Student: The target is the Rho termination factor-like N-terminal domain-containing protein from Thermodesulfobacteriota.

Its sequence is: MAELPKLEKKLEKMTVKELREIALQIPEIQGVHGMNKEELISALKKVYGIEEEPRKVGGSMRELKAKIAKFKELAAKAKEAGDLEKYERYRKLASRFKKRTRKLAKKAAA

The starting minibinder is: QNLNPAEIVNISDRQFRRILRILRGDYDRLQDIAAAAPSEALGEIIRGFAHDALAEIRRLEGISASDPRAVRELRSAVDDMLIFEEIFEQ

The predicted pose of the binder on its target:
């Protein structure tokens, strides 16, 4: 029967070092040294019974749309300033960002 | 470390290699930004951009600064990294 260390603050507010130190005390969690911050938080939430709310499609899309809007804003500023090289660069990167968002949405729908 | 793309003109091979080392540091910072991203989807997208940037850095490390296209391509890589930091750090 494993005893769980007390959590002094929310897992999301902890550093990677703090999360690793806690996870190392929990034998059910294997491969701790190979985990990044997100993996450590997920594993600890599972062990502590902290229900991880599924990321809502609307919330995730809102964030992604905000980044797309930022690309558009910077592109428009560059075009108005006559900096066509930067304008094309922002457009190219925005297209790449949009392609990756569609790829992730397709993968998640499967 | 603040790189100014407008100053990347007619640089020596030593300066070319120094800028590439700075870009490798910026790549590491992009990975930190991806890990701190507010969503898994955004983090994965940022990691994809970082992967593409590293591939370009490695390609540039293999060419001579005397190549007429090398300095322009280095400047483009610096421009991209500054854009990534501006957009993804927010």
């Amino acid at each position: 029967m494993a005893e769980l260390p007390k959590l002094e603050k929310k897992l999301e507010k902890m550093t990677v070092k703090e999360l690793r130190e806690i996870a190392l005390q929990i034998p059910e969690i294997q491969g701790v040294h190979g985990m990044n911050k997100e993996e450590l938080i997920s594993a600890l939430k599972k062990v502590y019974g902290i229900e991880e709310e599924p990321r809502k499609v609307g919330g995730s899309m809102r964030e992604l749309k905000a980044k797309i809007a930022k690309f558009k804003e910077l592109a428009a500023k560059a075009k108005e300033a006559g900096d066509l090289e930067k304008y094309e660069r922002y457009r190219k990167l925005a297209s790449r960002f949009k392609k990756r968002t569609r790829k992730l949405a397709k993968k998640a729908a499967a | 470390q603040n790189l100014n793309p407008a100053e990347i003109v007619n640089i020596s091979d030593r300066q070319f290699r120094r800028i590439l080392r700075i870009l490798r540091g910026d790549y590491d910072r992009l990975q930190d930004i991806a890990a701190a991203a507010p969503s898994e989807a955004l983090g994965e997208i940022i990691r994809g951009f970082a992967h593409d940037a590293l591939a370009e850095i490695r390609r540039l490390e293999g060419i001579s600064a005397s190549d007429p296209r090398a300095v322009r391509e280095l400047r483009s890589a610096v421009d991209d990294m500054l854009i990534f930091e501006e957009i993804f750090e927010q």

Tutor: All the structures and outcomes here come from computation, with no experimental measurement behind them.

Student: What does Ser76His, in the binder's third helix, do?

Tutor: The modelled interface improves, and this candidate becomes the working design. Serine only grazes the target's Arg89, whereas histidine rests against both Arg89 and Glu85 and hydrogen-bonds to the latter. The larger polar side chain probably spans a gap that serine cannot. The gain comes even though binder Glu44 loses contact with target Leu104, and binder Phe49 with target Arg100.

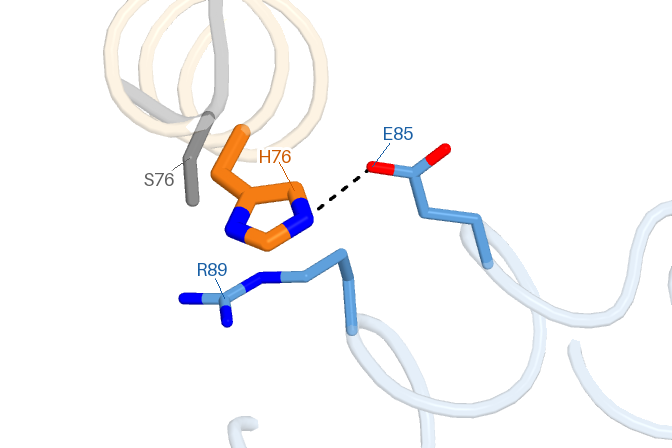
Ser76His is shown with the old side chain in gray, the new one in orange, and target Glu85 and Arg89 in blue. These views use one predicted model apiece and draw its polar contacts as dashes; the discussion ignores those that don't recur across predictions.

Student: How about Asp80Phe, one turn along that helix?

Tutor: It comes out far behind in the prediction. Aspartate forms a salt bridge with target Arg89 and lies against Leu93. With phenylalanine, the binder has no reliable placement on the target. A ring might suit the leucine, but it cannot balance the arginine's charge and may be too bulky. Asp80 stays.

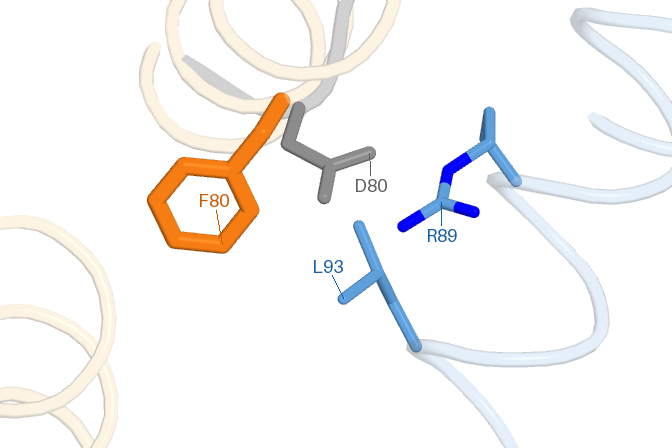
Asp80Phe is laid onto the earlier design's pose, beside target Arg89 and Leu93.

Student: What happens with Ala36Asp in the binder's first helix?

Tutor: The prediction is essentially unchanged, so alanine stays. It has no consistent partner, while aspartate touches target Thr15 and Val16, hydrogen-bonds to the Val16 backbone, and uses its own backbone to bond with target Lys37. These extra contacts bring no clear benefit, perhaps because taking water away from a charged group offsets them.

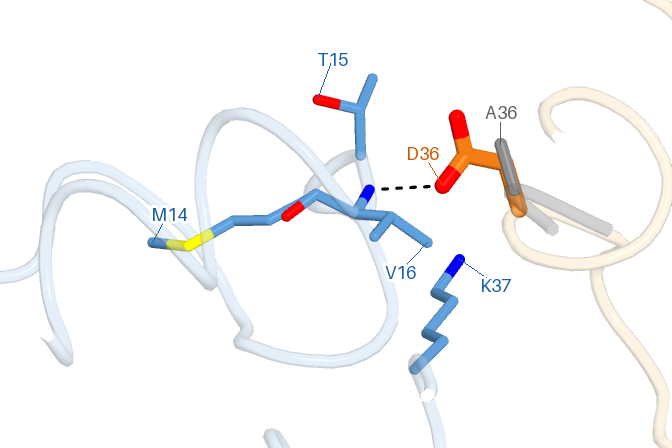
Ala36Asp appears with target Met14, Thr15, Val16 and Lys37.

Student: And Pro38Ile, in the binder loop after that helix?

Tutor: This candidate comes out about level and is not kept. Proline sits against target Glu63, and isoleucine trades that for a faint touch on Arg55. That suggests the proline contact contributes little.

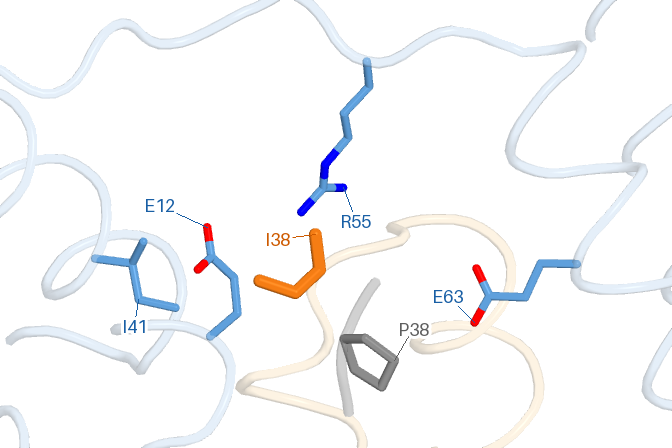
Pro38Ile is drawn with target Glu12, Ile41, Arg55 and Glu63.

Student: How does Ile45Glu fare in the binder's second helix?

Tutor: The modelled interface deteriorates sharply, so isoleucine remains. It nestles among the target's Leu64, Phe97, Arg100 and Leu104, a mostly hydrophobic patch. The glutamate candidate yields no trustworthy complex. Burying a negative charge there probably costs more than the nearby arginine could repay.

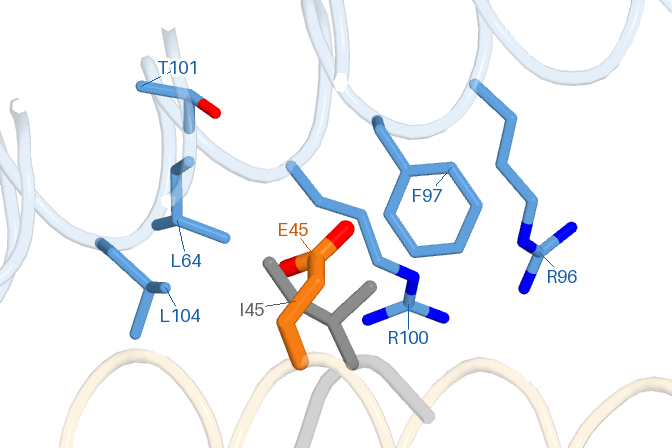
Ile45Glu is shown among target Leu64, Arg96, Phe97, Arg100, Thr101 and Leu104.

Student: What about Ile87Val, near the end of the binder's third helix?

Tutor: It is predicted to impair binding and is set aside. Both residues make a backbone hydrogen bond to target Lys67 and press against Lys67 and Phe71. Valine, one carbon smaller, touches target Lys70 but no longer reaches Leu74. Losing that hydrophobic contact may explain the decline, which occurs although binder Phe49 regains target Arg100.

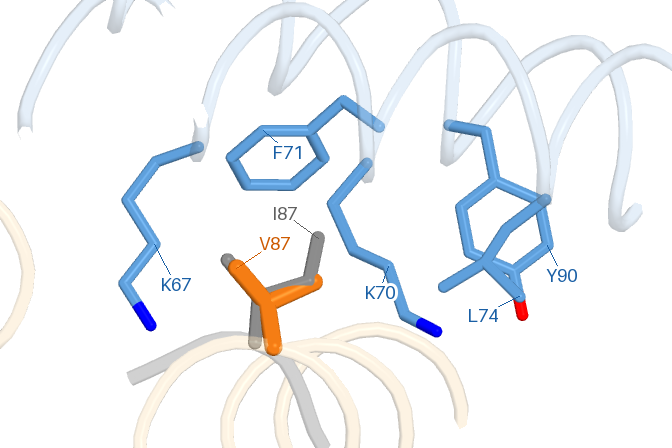
Ile87Val appears beside target Lys67, Lys70, Phe71, Leu74 and Tyr90.

Student: What comes of Leu42Glu in the binder's second helix?

Tutor: It falls behind the working design in the prediction. Leucine contacts target Glu63, Leu64 and Phe97. Glutamate keeps Leu64 and forms a salt bridge with target Lys67, but gives up Phe97. Contacts shift elsewhere too, and the losses include the hydrogen bond from binder Ser39 to target Glu63. The new charge pair seems a poor exchange for hydrophobic packing, and Leu42 stays.

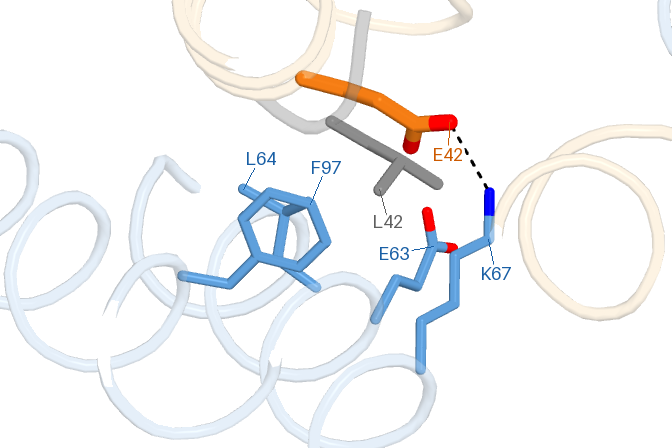
Leu42Glu is drawn with target Glu63, Leu64, Lys67 and Phe97.

Student: And Arg75Leu, in the binder's third helix?

Tutor: That change is predicted to impair binding severely, so it is dropped. Arginine makes a salt bridge with target Glu85, which the shorter, uncharged leucine cannot do, and the binder's position becomes uncertain. The charge pair probably helps anchor this part of the helix.

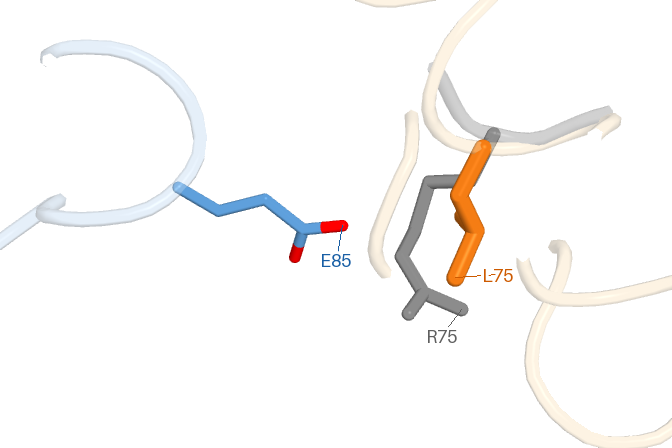
Arg75Leu is superimposed on the earlier design's pose, near target Glu85.

Student: Glu40Lys reverses a charge in the binder's second helix. What follows?

Tutor: Predicted binding hardly moves, and glutamate is retained. It has no lasting contact with the target, and lysine merely brushes the target's Arg55. Binder Phe49 picks up target Arg100, to no evident advantage. Position 40 seems too peripheral for its charge to matter much.

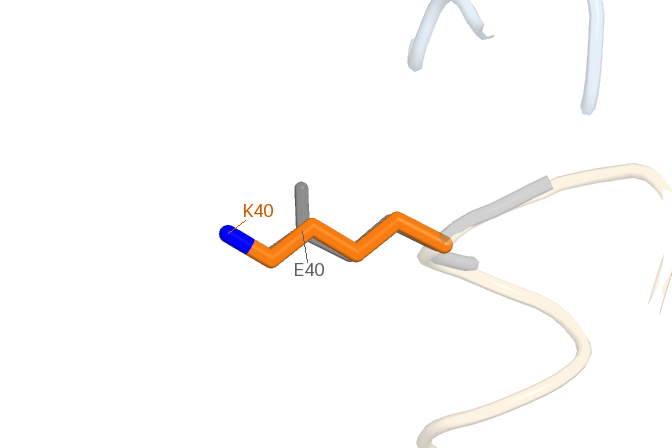
Glu40Lys is shown with the old binder laid onto the new pose and no target residue close enough to draw.

Student: What does the binder change Ile87Asp do?

Tutor: The candidate lands far behind in the prediction, so Ile87 stays. No dependable arrangement of the two chains emerges. Isoleucine lies against target Lys67, Phe71 and Leu74, and aspartate is both shorter and charged. Taken with valine, this suggests the site needs enough hydrophobic bulk, despite the lysines around it.

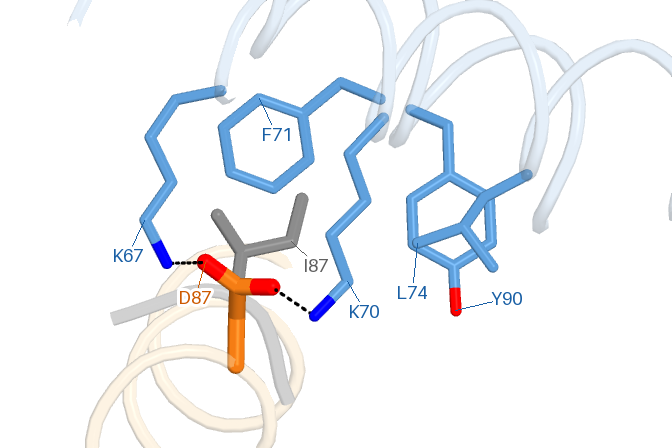
Ile87Asp appears with target Lys67, Lys70, Phe71, Leu74 and Tyr90.

Student: How about Ile45Phe in the binder?

Tutor: The modelled interface deteriorates badly, and the change is discarded. Isoleucine fits between target Leu64, Phe97, Arg100 and Leu104, but with phenylalanine the binder cannot be placed with confidence. The broad, rigid ring may not fit that space. Since glutamate also fares poorly, the position appears sensitive to shape as well as polarity.

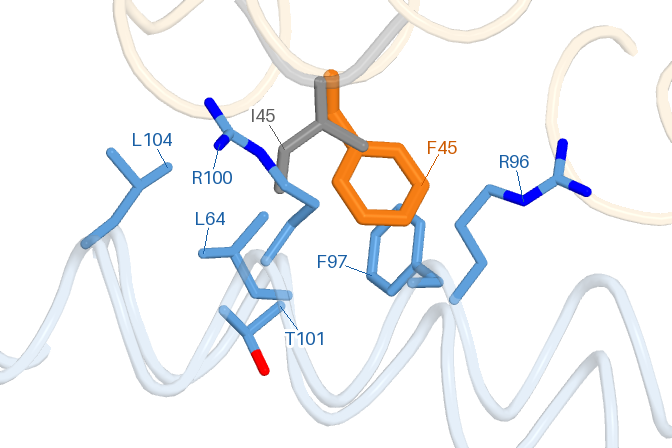
Ile45Phe is laid onto the earlier design's pose, among target Leu64, Arg96, Phe97, Arg100, Thr101 and Leu104.

Student: What is the result of Glu86Trp in the binder's third helix?

Tutor: It comes out a long way behind in the prediction. Glutamate touches target Leu74 and hydrogen-bonds to Tyr90, while tryptophan keeps only the Leu74 contact. Its neighbours also rearrange: binder Ile87 loses target Leu74, and binder Ile83 exchanges target Arg89 for Leu74. The missing bond and disturbed packing probably outweigh new polar links from binder Asp79 to target Arg89 and Tyr90. Glu86 remains.

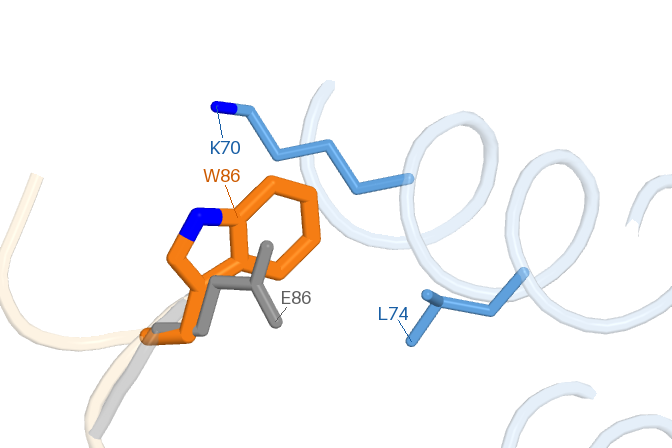
Glu86Trp is shown near target Lys70 and Leu74, with the old binder laid onto the new pose.

Student: And Asp79Ile, in the same helix?

Tutor: This change is predicted to improve binding, and it joins His76 in the working design. Aspartate only skims target Lys86 and Arg89. Isoleucine settles against both and against Glu85, and binder Arg75 now packs against that glutamate too. These charged target residues have hydrocarbon stems, which plausibly give a nonpolar side chain a useful surface to rest on.

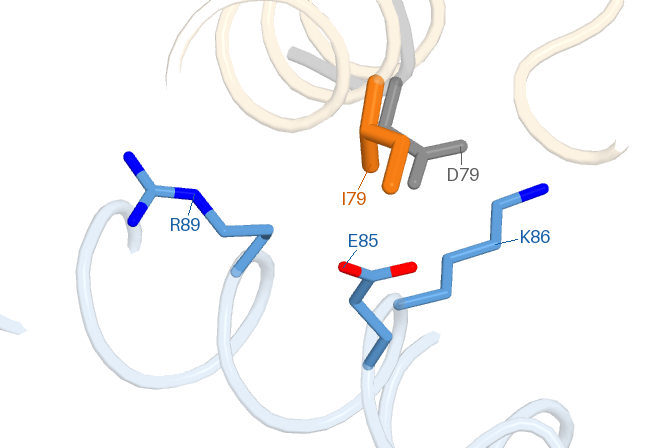
Asp79Ile is drawn beside target Glu85, Lys86 and Arg89.

Student: What happens with Ile83Asp, a turn further along?

Tutor: The modelled interface deteriorates greatly, so isoleucine is kept. It contacts target Arg89, Tyr90 and Leu93, while the aspartate candidate has no convincing bound structure. Aspartate could in principle pair with the arginine, but it is probably a poor cover for the tyrosine ring and the leucine.

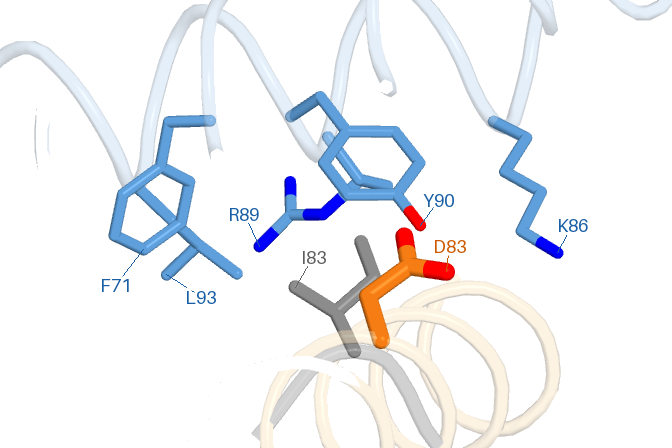
Ile83Asp is placed on the earlier design's pose, with target Phe71, Lys86, Arg89, Tyr90 and Leu93.

Student: Gly48Glu adds a side chain to the binder's second helix. How does it do?

Tutor: It roughly ties with the working design in the prediction and is not adopted. Glycine scarcely reaches target Arg100, whereas glutamate lies along it and forms a salt bridge. Binder Phe49 also gains target Leu93. One possible reason for the tie is that Arg100 already has a charge partner in binder Asp52.

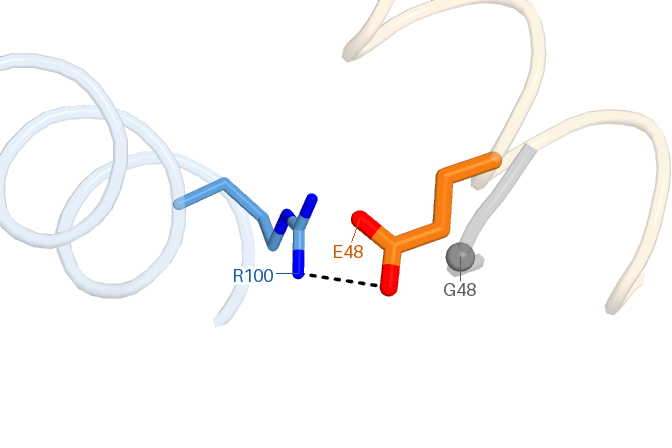
Gly48Glu appears next to target Arg100.

Student: What about Arg75Lys in the binder?

Tutor: The modelled interface holds steady, and arginine stays. Lysine preserves both the packing and the salt bridge with target Glu85. Elsewhere, target Arg100 switches its salt bridge from binder Asp52 to binder Glu44. Set beside the leucine result, this suggests that positive charge is what counts at position 75.

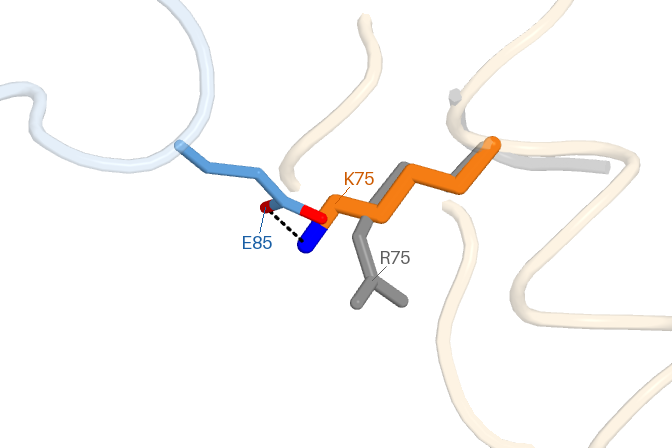
Arg75Lys is shown with target Glu85.

Student: How does Phe84Tyr, in the binder's third helix, turn out?

Tutor: It comes out ahead in the prediction and is carried into the working design. Both rings lie against target Leu93, and no new hydrogen bond to the target appears for the added hydroxyl. The contacts do not explain the gain.

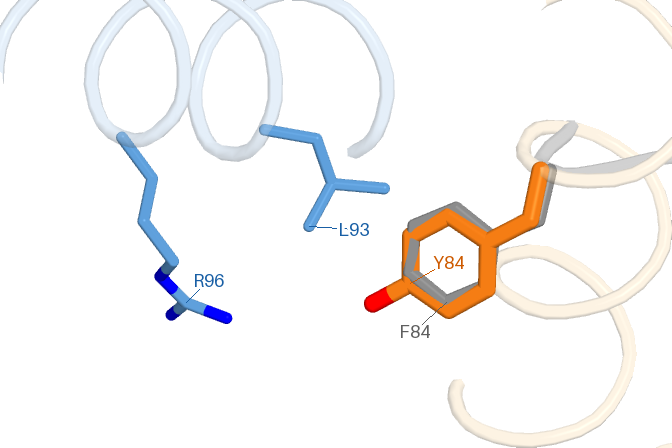
Phe84Tyr is drawn beside target Leu93 and Arg96.

Student: And Phe88Trp, a turn beyond it?

Tutor: The modelled interface deteriorates, so phenylalanine stays. It touches two aromatic target residues, Phe71 and Phe97. Tryptophan keeps Phe97 but meets target Lys67 in place of Phe71. The smaller ring seems better shaped to contact both phenylalanines at once.

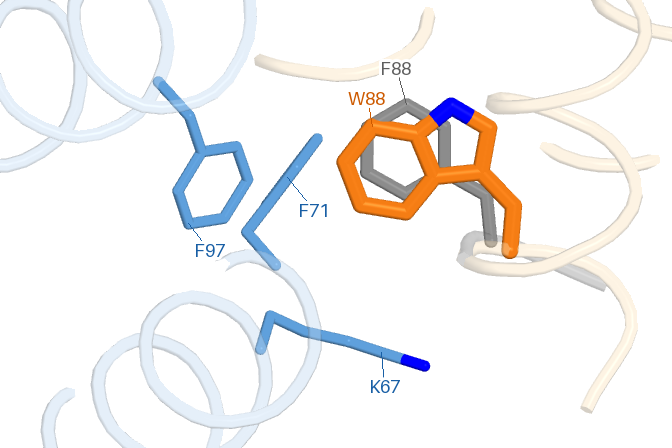
Phe88Trp appears with target Lys67, Phe71 and Phe97, with the old binder laid onto the new pose.

Student: Which design is best overall?

Tutor: The one combining Ser76His, Asp79Ile and Phe84Tyr. It comes out far ahead of the start in the prediction, and its interface is modelled with confidence.

Its sequence is: QNLNPAEIVNISDRQFRRILRILRGDYDRLQDIAAAAPSEALGEIIRGFAHDALAEIRRLEGISASDPRAVRELRHAVIDMLIYEEIFEQ

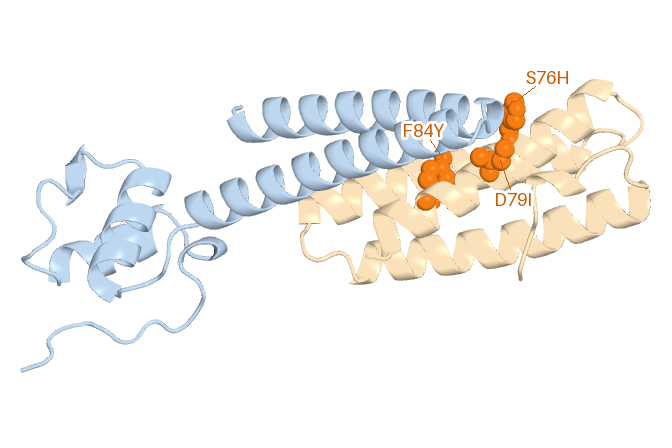
The final complex shows the target in pale blue and the binder in pale orange, with side chains that differ from the start as orange spheres.

Student: So what does this target want from a binder?

Tutor: The predictions favor closely fitted hydrophobic side chains on the binder's second and third helices. Binder Leu42 and Ile45 cover the target patch around Leu64 and Phe97. Binder Ile83 and Tyr84 meet target Leu93, while binder Ile87 and Phe88 meet target Phe71.

Around that core, they favor a positive residue at binder position 75 for target Glu85, and aspartate at 80 for target Arg89. Histidine at 76 and isoleucine at 79 reach both of those target residues, and glutamate is preferred over tryptophan at binder position 86.

They argue against acidic residues at binder positions 42, 45, 83 and 87, larger aromatics at 45 and 88, a shorter side chain at 87, and hydrophobic replacements for the charges at 75, 80 and 86. The changes tried at 36, 38, 40 and 48 make little predicted difference, even when they add contacts, so the fit of the core and its neighbouring charge pairs come first.